# Fitting a nanobody to a YolD-like protein

The target, a YolD-like protein from Cytophagales (possibly a single domain of it), poses a problem of mixed chemistry. Its site sets aromatic and small nonpolar side chains on strands beside polar loops and charges of both signs. A binder must cover the nonpolar surface while finding partners for the polar groups it buries. All structures and binding effects here are computed, not measured.

Target sequence: MKTVEKIEKEQIKQLKFCRKEVLADKDARKKRDFDLMRAQALGNLLKNKVSITFETADEKVYQVQTTIWAVGSEFVCLKSDISIPINSIIEIE

Starting nanobody: QVQLQESGGGLVQAGGSLRLSCAASGSTFPIEGMGWYRQAPGKQREFVAISTTKEAFYAGSVKGRFTISRDNAKNTVYLQMNSLEPEDTAVYYCNVPTDDVNYWGQGTQVTVSA

Modelled complex:
Amino acid sequence: MKTVEKIEKEQIKQLKFCRKEVLADKDARKKRDFDLMRAQALGNLLKNKVSITFETADEKVYQVQTTIWAVGSEFVCLKSDISIPINSIIEIE
Amino acid sequence: QVQLQESGGGLVQAGGSLRLSCAASGSTFPIEGMGWYRQAPGKQREFVAISTTKEAFYAGSVKGRFTISRDNAKNTVYLQMNSLEPEDTAVYYCNVPTDDVNYWGQGTQVTVSA
């Protein structure tokens, strides 16, 4: 079981991501997509922070609490110059 | 307080183009992201596009048809909307997101007729 490290969003700039999809299960990927769209809608209408759990290229797992600026086709934008590839996201709560 | 003023909305036939503008004023902080959301009658407000200091992000439904650009000297964002479809009909809102609050314009109506 991998340890989840909590970080501040500004630390994400130092992390490296790879192209690998971290969720093998198609239903898990669909749930992730639904949760991202829901988080974007709530953040835009209400000030809601979400918890995003993601894996980096070295297979470490991190968690950040943040609002979401935008959910693009391949990336979630958290702040200017800070984004997370959607395929690196394990869970949004 | 940031004030956002949209312009450029209107009525256009399907297949046509419009260019929206949004100017920000009154900011006491560097504006790092400027973007657009839209809301059609009876629907939730949905993301369209955002320009950050380095790049642009688009909703899948508009990618390839809409282009966002930015003039940082004027704190102004533009949305070039090409190949418009009736489904693009909505009120378009300018948005400046931050960690604490979202700033919104009053909206500009875009109507695309068949």
């Amino acid at each position: 079981m991998k340890t989840v490290e909590k970080i501040e969003k500004e630390q994400i700039k130092q992390l490296k991501f790879c192209r690998k999809e971290v969720l093998a299960d198609k239903d898990a990927r669909k749930k992730r997509d639904f949760d991202l769209m829901r988080a974007q809608a709530l953040g835009n209408l209400l000030k809601n922070k979400v918890s995003i759990t993601f894996e980096t290229a070295d297979e470490k797992v991190y968690q950040v609490q943040t609002t979401i600026w935008a959910v693009g086709s391949e990336f979630v934008c958290l702040k200017s110059d800070i984004s997370i590839p959607i395929n690196s996201i394990i869970e949004i709560e | 307080q940031v004030q956002l003023q949209e312009s450029g909305g209107g009525l256009v036939q399907a297949g046509g183009s419009l260019r929206l503008s949004c100017a920000a004023s009154g900011s006491t902080f560097p504006i790092e992201g400027m973007g657009w959301y839209r809301q059609a009658p009876g629907k939730q407000r949905e993301f369209v596009a955002i320009s950050t200091t380095k790049e642009a992000f688009y909703a899948g439904s508009v990618k390839g048809r809409f282009t966002i650009s930015r003039d940082n000297a004027k704190n102004t964002v533009y949305l070039q909307m090409n190949s418009l479809e009736p489904e693009d009909t909505a009120v378009y809102y300018c948005n400046v997101p931050t960690d604490d609050v979202n700033y919104w314009g009053q909206g500009t109506q875009v109507t695309v007729s068949a």

Numbering runs sequentially along each chain, without an antibody scheme. At the start, the binder's Glu32, Ile50 and Pro97 surround target Trp69. Its CDR2 loop meets target Phe75, Cys77, Ser80 and Asp81, while CDR3 reaches target Lys9 and Gly43. Each trial applies script-chosen swaps to the incumbent, the best design so far. Swaps always name binder residues.

## Trial 1: Tyr58Phe/Thr98Pro/Asp100Trp

Tyr58 in CDR2 grazes target Gly72 and Ser73. In CDR3, Thr98 brushes target Thr67 and Trp69, and Asp100 brushes Lys47. The variant is predicted to bind worse and has no reliable pose. Proline may distort the loop, but these light contacts do not explain the loss.

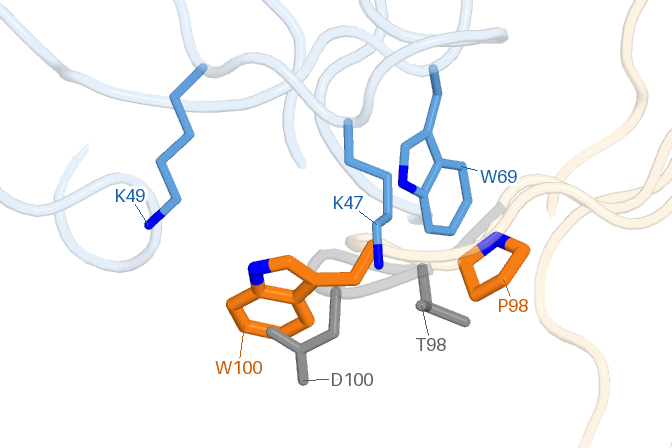
Thr98Pro and Asp100Trp near target Lys47, Lys49 and Trp69, with old side chains gray, new ones orange and target residues blue. Only one of the repeated predictions is pictured each time, with dashes for its possible hydrogen bonds; some don't hold up in repeat predictions, and the text doesn't count them.

## Trial 2: Phe57Ala/Thr98Gly/Asn102Phe

Phe57 in CDR2 rests on target Phe75 and Cys77, Thr98 makes only its glancing contacts, and Asn102 in CDR3 hydrogen-bonds to the target's Gly43 backbone. Predicted affinity is about unchanged, so the incumbent stays. Ala57 just reaches Cys77, Gly98 remains peripheral, and Phe102 lies against target Asn44 and Thr67. Packing gained at one ring may offset packing lost at the other.

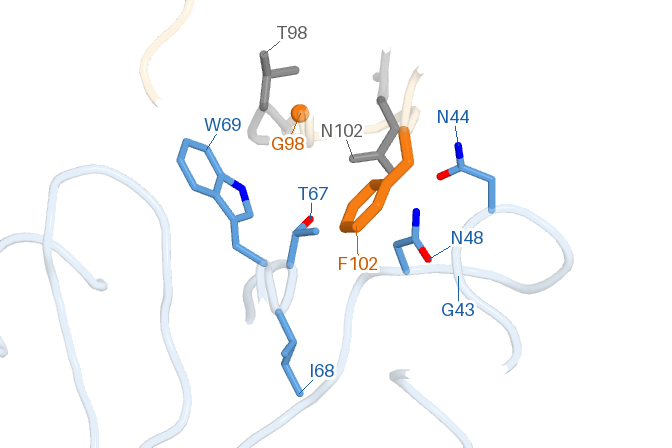
Asn102Phe and Thr98Gly near target Gly43, Asn44, Thr67 and Trp69.

## Trial 3: Phe57Asn/Asp99Leu

Phe57 covers target Phe75 and Cys77. Asp99 in CDR3 forms a salt bridge with target Lys9, though it also lies near the like-charged Glu10. Predicted affinity falls sharply, and no dependable pose emerges. Since alanine was tolerated at 57, the lost salt bridge is a suspect, but a polar amide on nonpolar surface could also be costly.

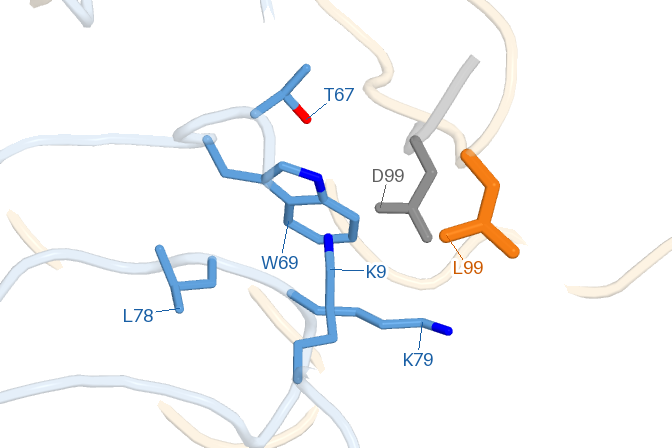
Asp99Leu, laid onto the earlier design's pose, near target Lys9, Trp69 and Lys79.

## Trial 4: Gly33Glu/Ile50Tyr/Asp99Asn

Gly33 in CDR1 skims target Trp69, Ile50 in CDR2 presses against it, and Asp99 pairs with target Lys9. This combination is predicted to bind far worse, with its placement uncertain. Asparagine keeps aspartate's shape but drops its charge, and the two larger side chains may crowd Trp69. Either effect could be responsible.

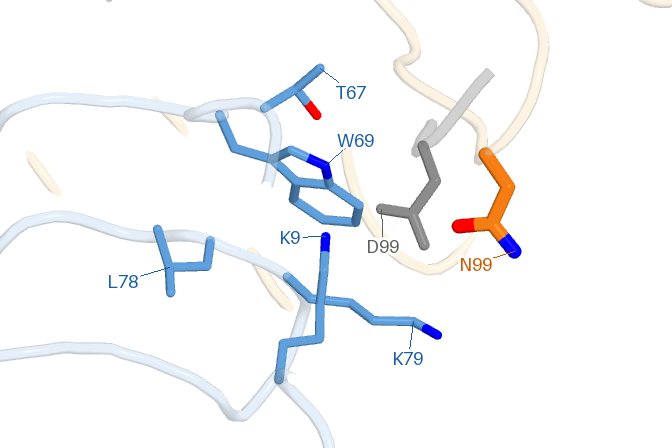
Asp99Asn, overlaid on the earlier design's pose, near target Lys9, Thr67 and Trp69.

## Trial 5: Phe57Met/Pro97Ile

Phe57 sits on target Phe75 and Cys77, and Pro97 in CDR3 sits on target Trp69. The pair underperforms in silico and yields no trustworthy pose. Both replacements are hydrophobic, so shape may matter: proline restrains the backbone while offering a compact ring to the tryptophan.

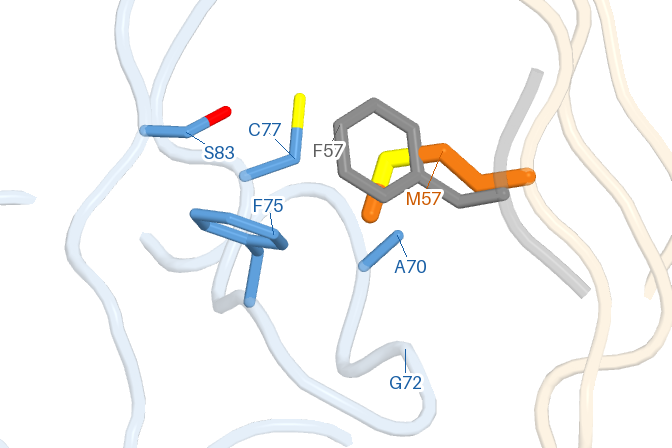
Phe57Met near target Phe75, Cys77 and Ser83.

## Trial 6: Thr28Ser/Thr52Leu

Thr28 in CDR1 has no lasting target contact, while Thr52 in CDR2 leans on target Ser80. The variant performs about equally in silico and is not kept. Ser28 stays clear, and Leu52 reaches target Trp69 and Cys77 as well as Ser80. Binder Lys54 loses its packing on target Asp81, perhaps cancelling the benefit.

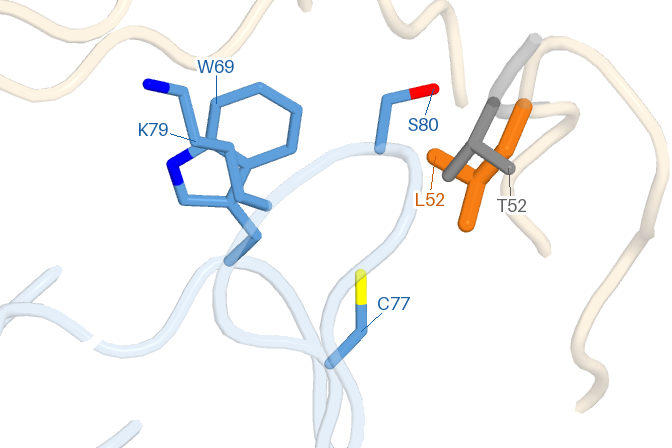
Thr52Leu near target Trp69, Cys77 and Ser80.

## Trial 7: Ala59Gly/Asn102Asp

Ala59 in CDR2 makes no steady contact, and Asn102 bonds to the target's Gly43 backbone. Predicted affinity rises, and this design becomes the incumbent. Asp102 hydrogen-bonds to target Asn44 and lies against Lys47, forming a salt bridge with it. That charge pairing is a plausible cause, although Gly59, still out of contact, could act through loop flexibility.

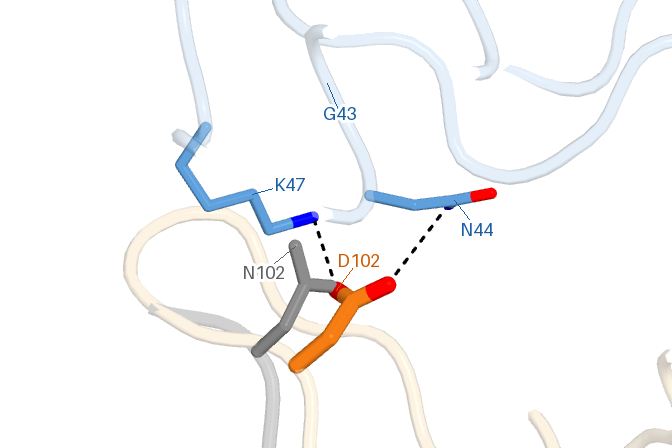
Asn102Asp near target Gly43, Asn44 and Lys47.

## Trial 8: Thr52Tyr/Thr98Asn

In the new incumbent, Thr52 rests on target Ser80 and hydrogen-bonds to its backbone, while Thr98's backbone bonds to target Lys47. The variant is predicted to bind much worse and finds no convincing pose. Tyrosine may be too bulky where leucine fitted, or asparagine may reshape CDR3.

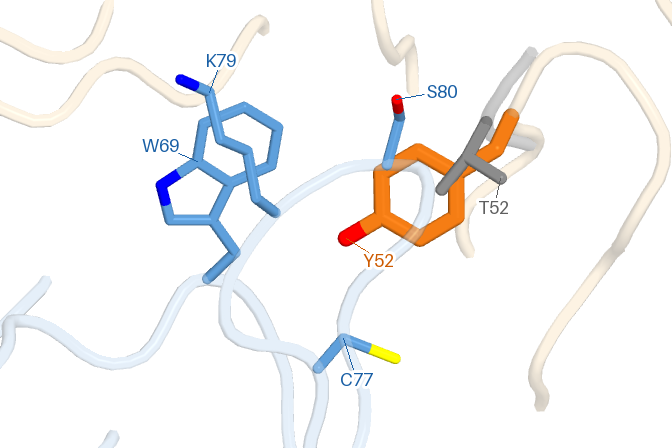
Thr52Tyr near target Trp69, Cys77 and Ser80.

## Trial 9: Glu55Lys/Tyr58Trp/Asp100Glu

Glu55 in CDR2 grazes target Ser83, Tyr58 shares a backbone-to-backbone hydrogen bond with target Ser73, and Asp100 brushes target Lys47. Predicted affinity rises substantially, and all three swaps are carried forward.

Lys55 lies against target Asp81 and hydrogen-bonds to its backbone and to Ser83. Trp58 adds backbone bonding to Ser73, while Glu100 stays marginal. Binder Thr52 shifts from target Ser80 to Asp81. Removing a negative charge near Asp81 may help CDR2 settle, but no swap is isolated.

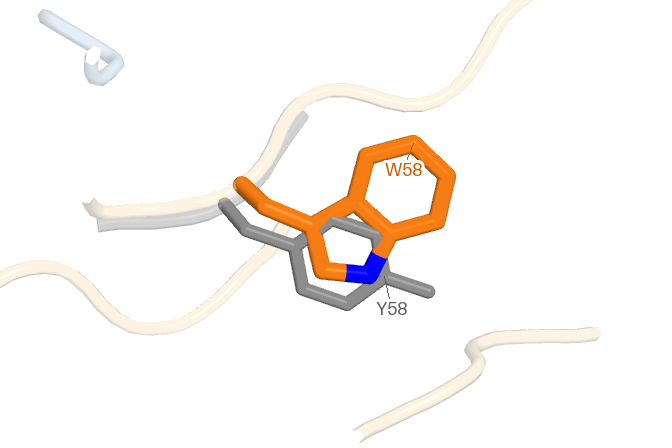
Tyr58Trp, with no target residue close enough to be drawn.

## Trial 10: Thr52Met/Ala56Thr

Thr52 now hydrogen-bonds to target Asp81, and Ala56 in CDR2 has no consistent contact. The pair outperforms the incumbent in silico and replaces it. Met52 spreads across target Trp69, Cys77 and Asp81, while Thr56 stays off the target. Binder Lys55 gains a bond from its backbone to Asp81 but releases Ser83. Flexible methionine probably suits this largely nonpolar patch, though Thr56 may contribute indirectly.

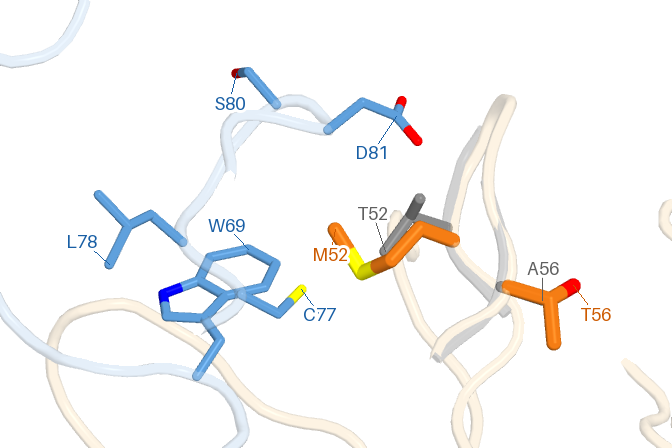
Thr52Met and Ala56Thr with target Trp69, Cys77, Ser80 and Asp81.

## Trial 11: Phe57Tyr/Val101Ile

Phe57 contacts target Phe75, Cys77 and Ser83, and Val101 in CDR3 only skims target Lys47. Predicted affinity holds level, leaving the incumbent in place. Tyr57 keeps the ring's packing and adds a hydrogen bond to Ser83, while Ile101 remains peripheral. The new bond may merely replace one to water.

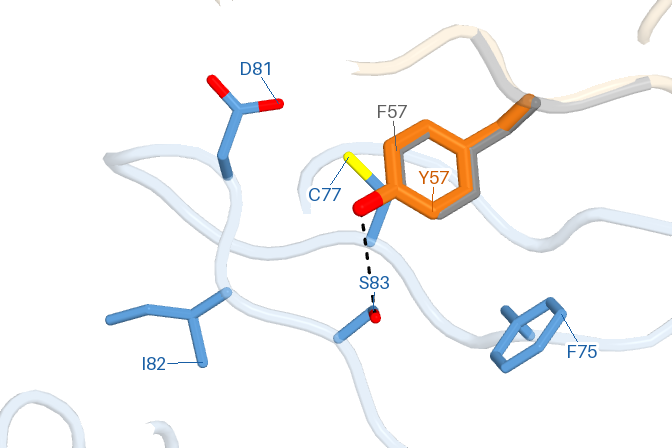
Phe57Tyr near target Phe75, Cys77 and Ser83.

## Trial 12: Phe57Thr/Pro97Trp/Thr98Ile

Phe57 covers target Phe75, Cys77 and Ser83, Pro97 meets target Trp69, and Thr98's backbone holds target Lys47. The variant underperforms badly in silico, with no settled pose. Tryptophan may overfill proline's place, but three interface positions change together, so the cause remains open.

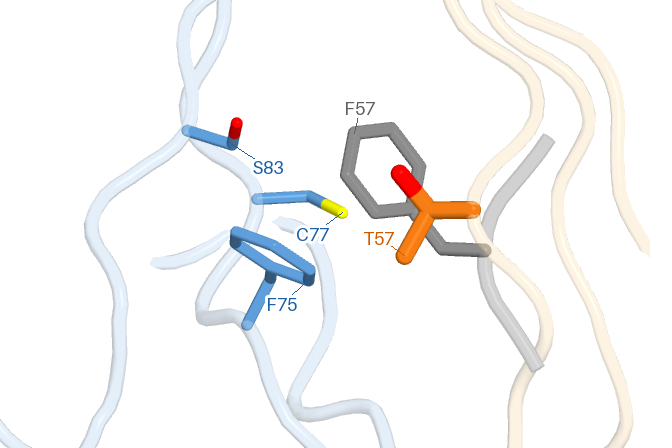
Phe57Thr near target Phe75, Cys77 and Ser83.

## Trial 13: Met52Gly/Lys54Arg

Met52 spans target Trp69, Cys77 and Asp81. Lys54 in CDR2 lies against Asp81 and bonds to it through its own backbone. Predicted affinity falls steeply. Gly52 only grazes target Ser80, Arg54 hardly reaches Asp81, and binder Thr53 loses its backbone bond to Asp81. Emptying position 52 probably removes packing and loosens the loop, though arginine may share the blame.

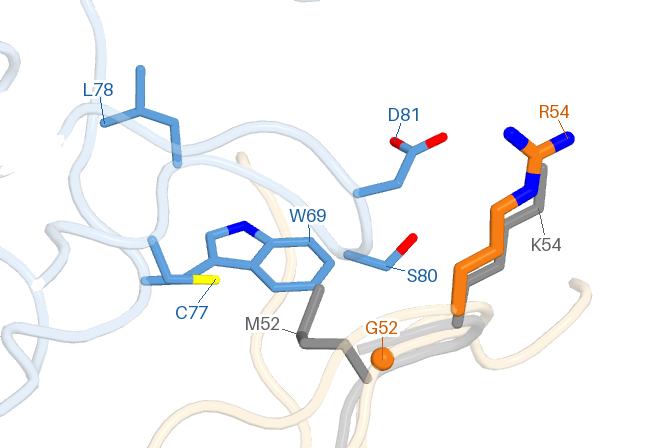
Met52Gly and Lys54Arg near target Trp69, Cys77, Ser80 and Asp81.

## Trial 14: Trp58Ser/Pro97Met/Asp102Tyr

Trp58's backbone bonds to target Ser73, Pro97 rests on target Trp69, and Asp102 pairs with target Lys47. This design is predicted to bind far worse and cannot be placed reliably. The salt bridge is necessarily gone, yet phenylalanine was tolerated at 102 earlier. Losing Pro97 again is suspicious, and the effect of Ser58 is unknown.

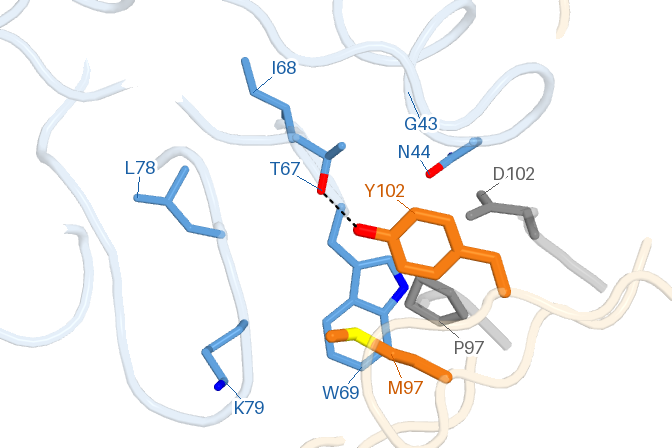
Asp102Tyr and Pro97Met near target Gly43, Asn44 and Trp69.

## Trial 15: Met52Tyr/Phe57Leu/Glu100Lys

Met52 and Phe57 together cover target Trp69, Phe75, Cys77, Asp81 and Ser83, while Glu100 brushes target Lys47. Predicted affinity falls a long way. Tyr52 contacts Cys77 and Ser80 but misses Trp69, Leu57 keeps Phe75 and Cys77, and Lys100 puts like charge near Lys47. Binder Thr53 and Lys55 lose their hydrogen bonds to Asp81, suggesting that the bulky ring displaces CDR2.

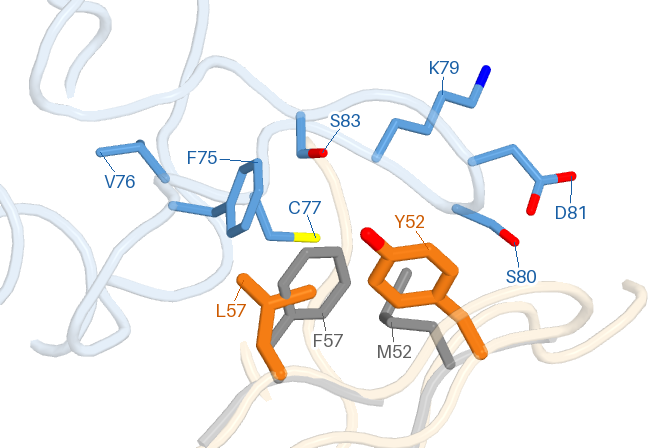
Met52Tyr and Phe57Leu near target Phe75, Cys77, Ser80 and Asp81.

## Trial 16: Lys55Arg/Asp102Gln

Lys55 hydrogen-bonds with target Asp81, and Asp102 forms its salt bridge with target Lys47. The variant is predicted to bind about as well, and the incumbent stands. Arg55 keeps its backbone bond to Asp81 and reaches target Ser83, while Gln102 moves onto target Asn44. The salt bridge therefore seems replaceable, perhaps offset by new bonds such as binder Asp99's to target Thr67.

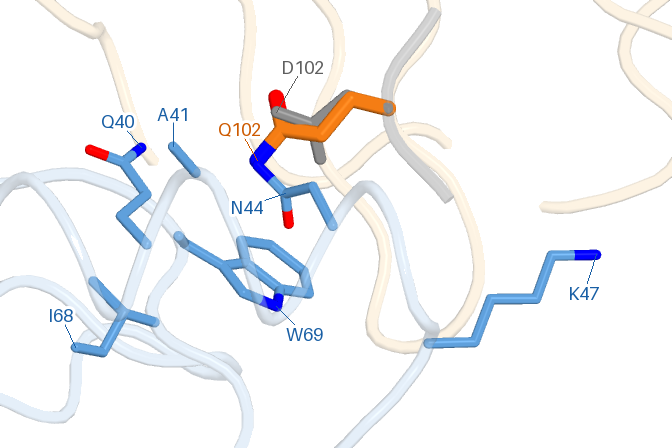
Asp102Gln near target Gln40, Asn44 and Lys47.

## Trial 17: Lys55Met/Val101Ile

Lys55 bonds with target Asp81, and Val101 skims target Lys47. Predicted affinity is essentially unchanged, and neither swap is kept. Met55 preserves the bond from its own backbone to Asp81, and Ile101 remains marginal. Positive charge at 55 appears unnecessary, so any contribution from that position in trial 9 may have come from removing glutamate.

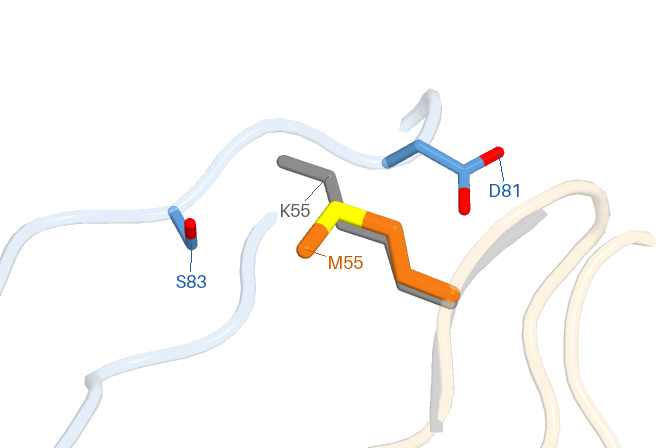
Lys55Met near target Asp81 and Ser83.

## The overall best design

The incumbent from trial 10 finishes best. It carries Thr52Met/Glu55Lys/Ala56Thr/Tyr58Trp/Ala59Gly/Asp100Glu/Asn102Asp, has a confidently modelled interface, and is predicted to bind far better than the start.

Final sequence: QVQLQESGGGLVQAGGSLRLSCAASGSTFPIEGMGWYRQAPGKQREFVAISMTKKTFWGGSVKGRFTISRDNAKNTVYLQMNSLEPEDTAVYYCNVPTDEVDYWGQGTQVTVSA

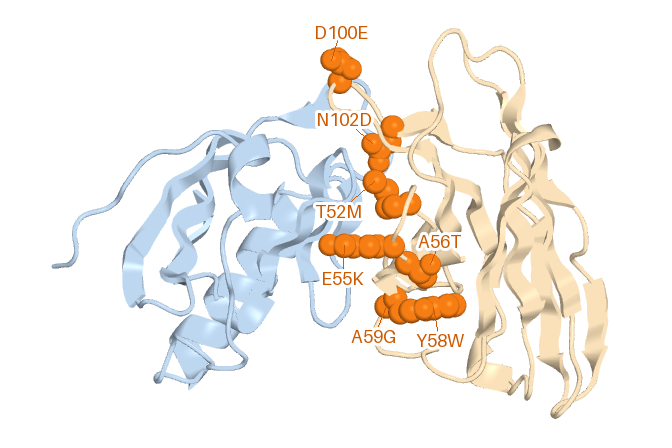
The final complex, with the target pale blue, the binder pale orange and side chains that differ from the start as orange spheres.

## What this target wants

The predictions favor close nonpolar cover of target Trp69, Phe75 and Cys77. On the binder, that means flexible methionine at 52, compact proline at 97, and phenylalanine or tyrosine at 57, although alanine passed there in one combination. Framework Phe47 extends the cover to target Ala70, Val71 and Gly72.

They also favor a CDR2 shape that offers the backbone of binder residues 53 to 55 to target Asp81, and that of Trp58 to target Ser73. Position 55 accepts lysine, arginine or methionine. Salt bridges complete the modelled interface, joining binder Asp99 to target Lys9, binder Lys63 to target Glu74, and binder Asp102 to target Lys47, though glutamine can serve at 102.

The predictions argue against glycine or tyrosine at 52, replacing Pro97, neutralizing Asp99 and, more tentatively, an acid at 55. Every trial combined swaps, so these preferences remain inferences.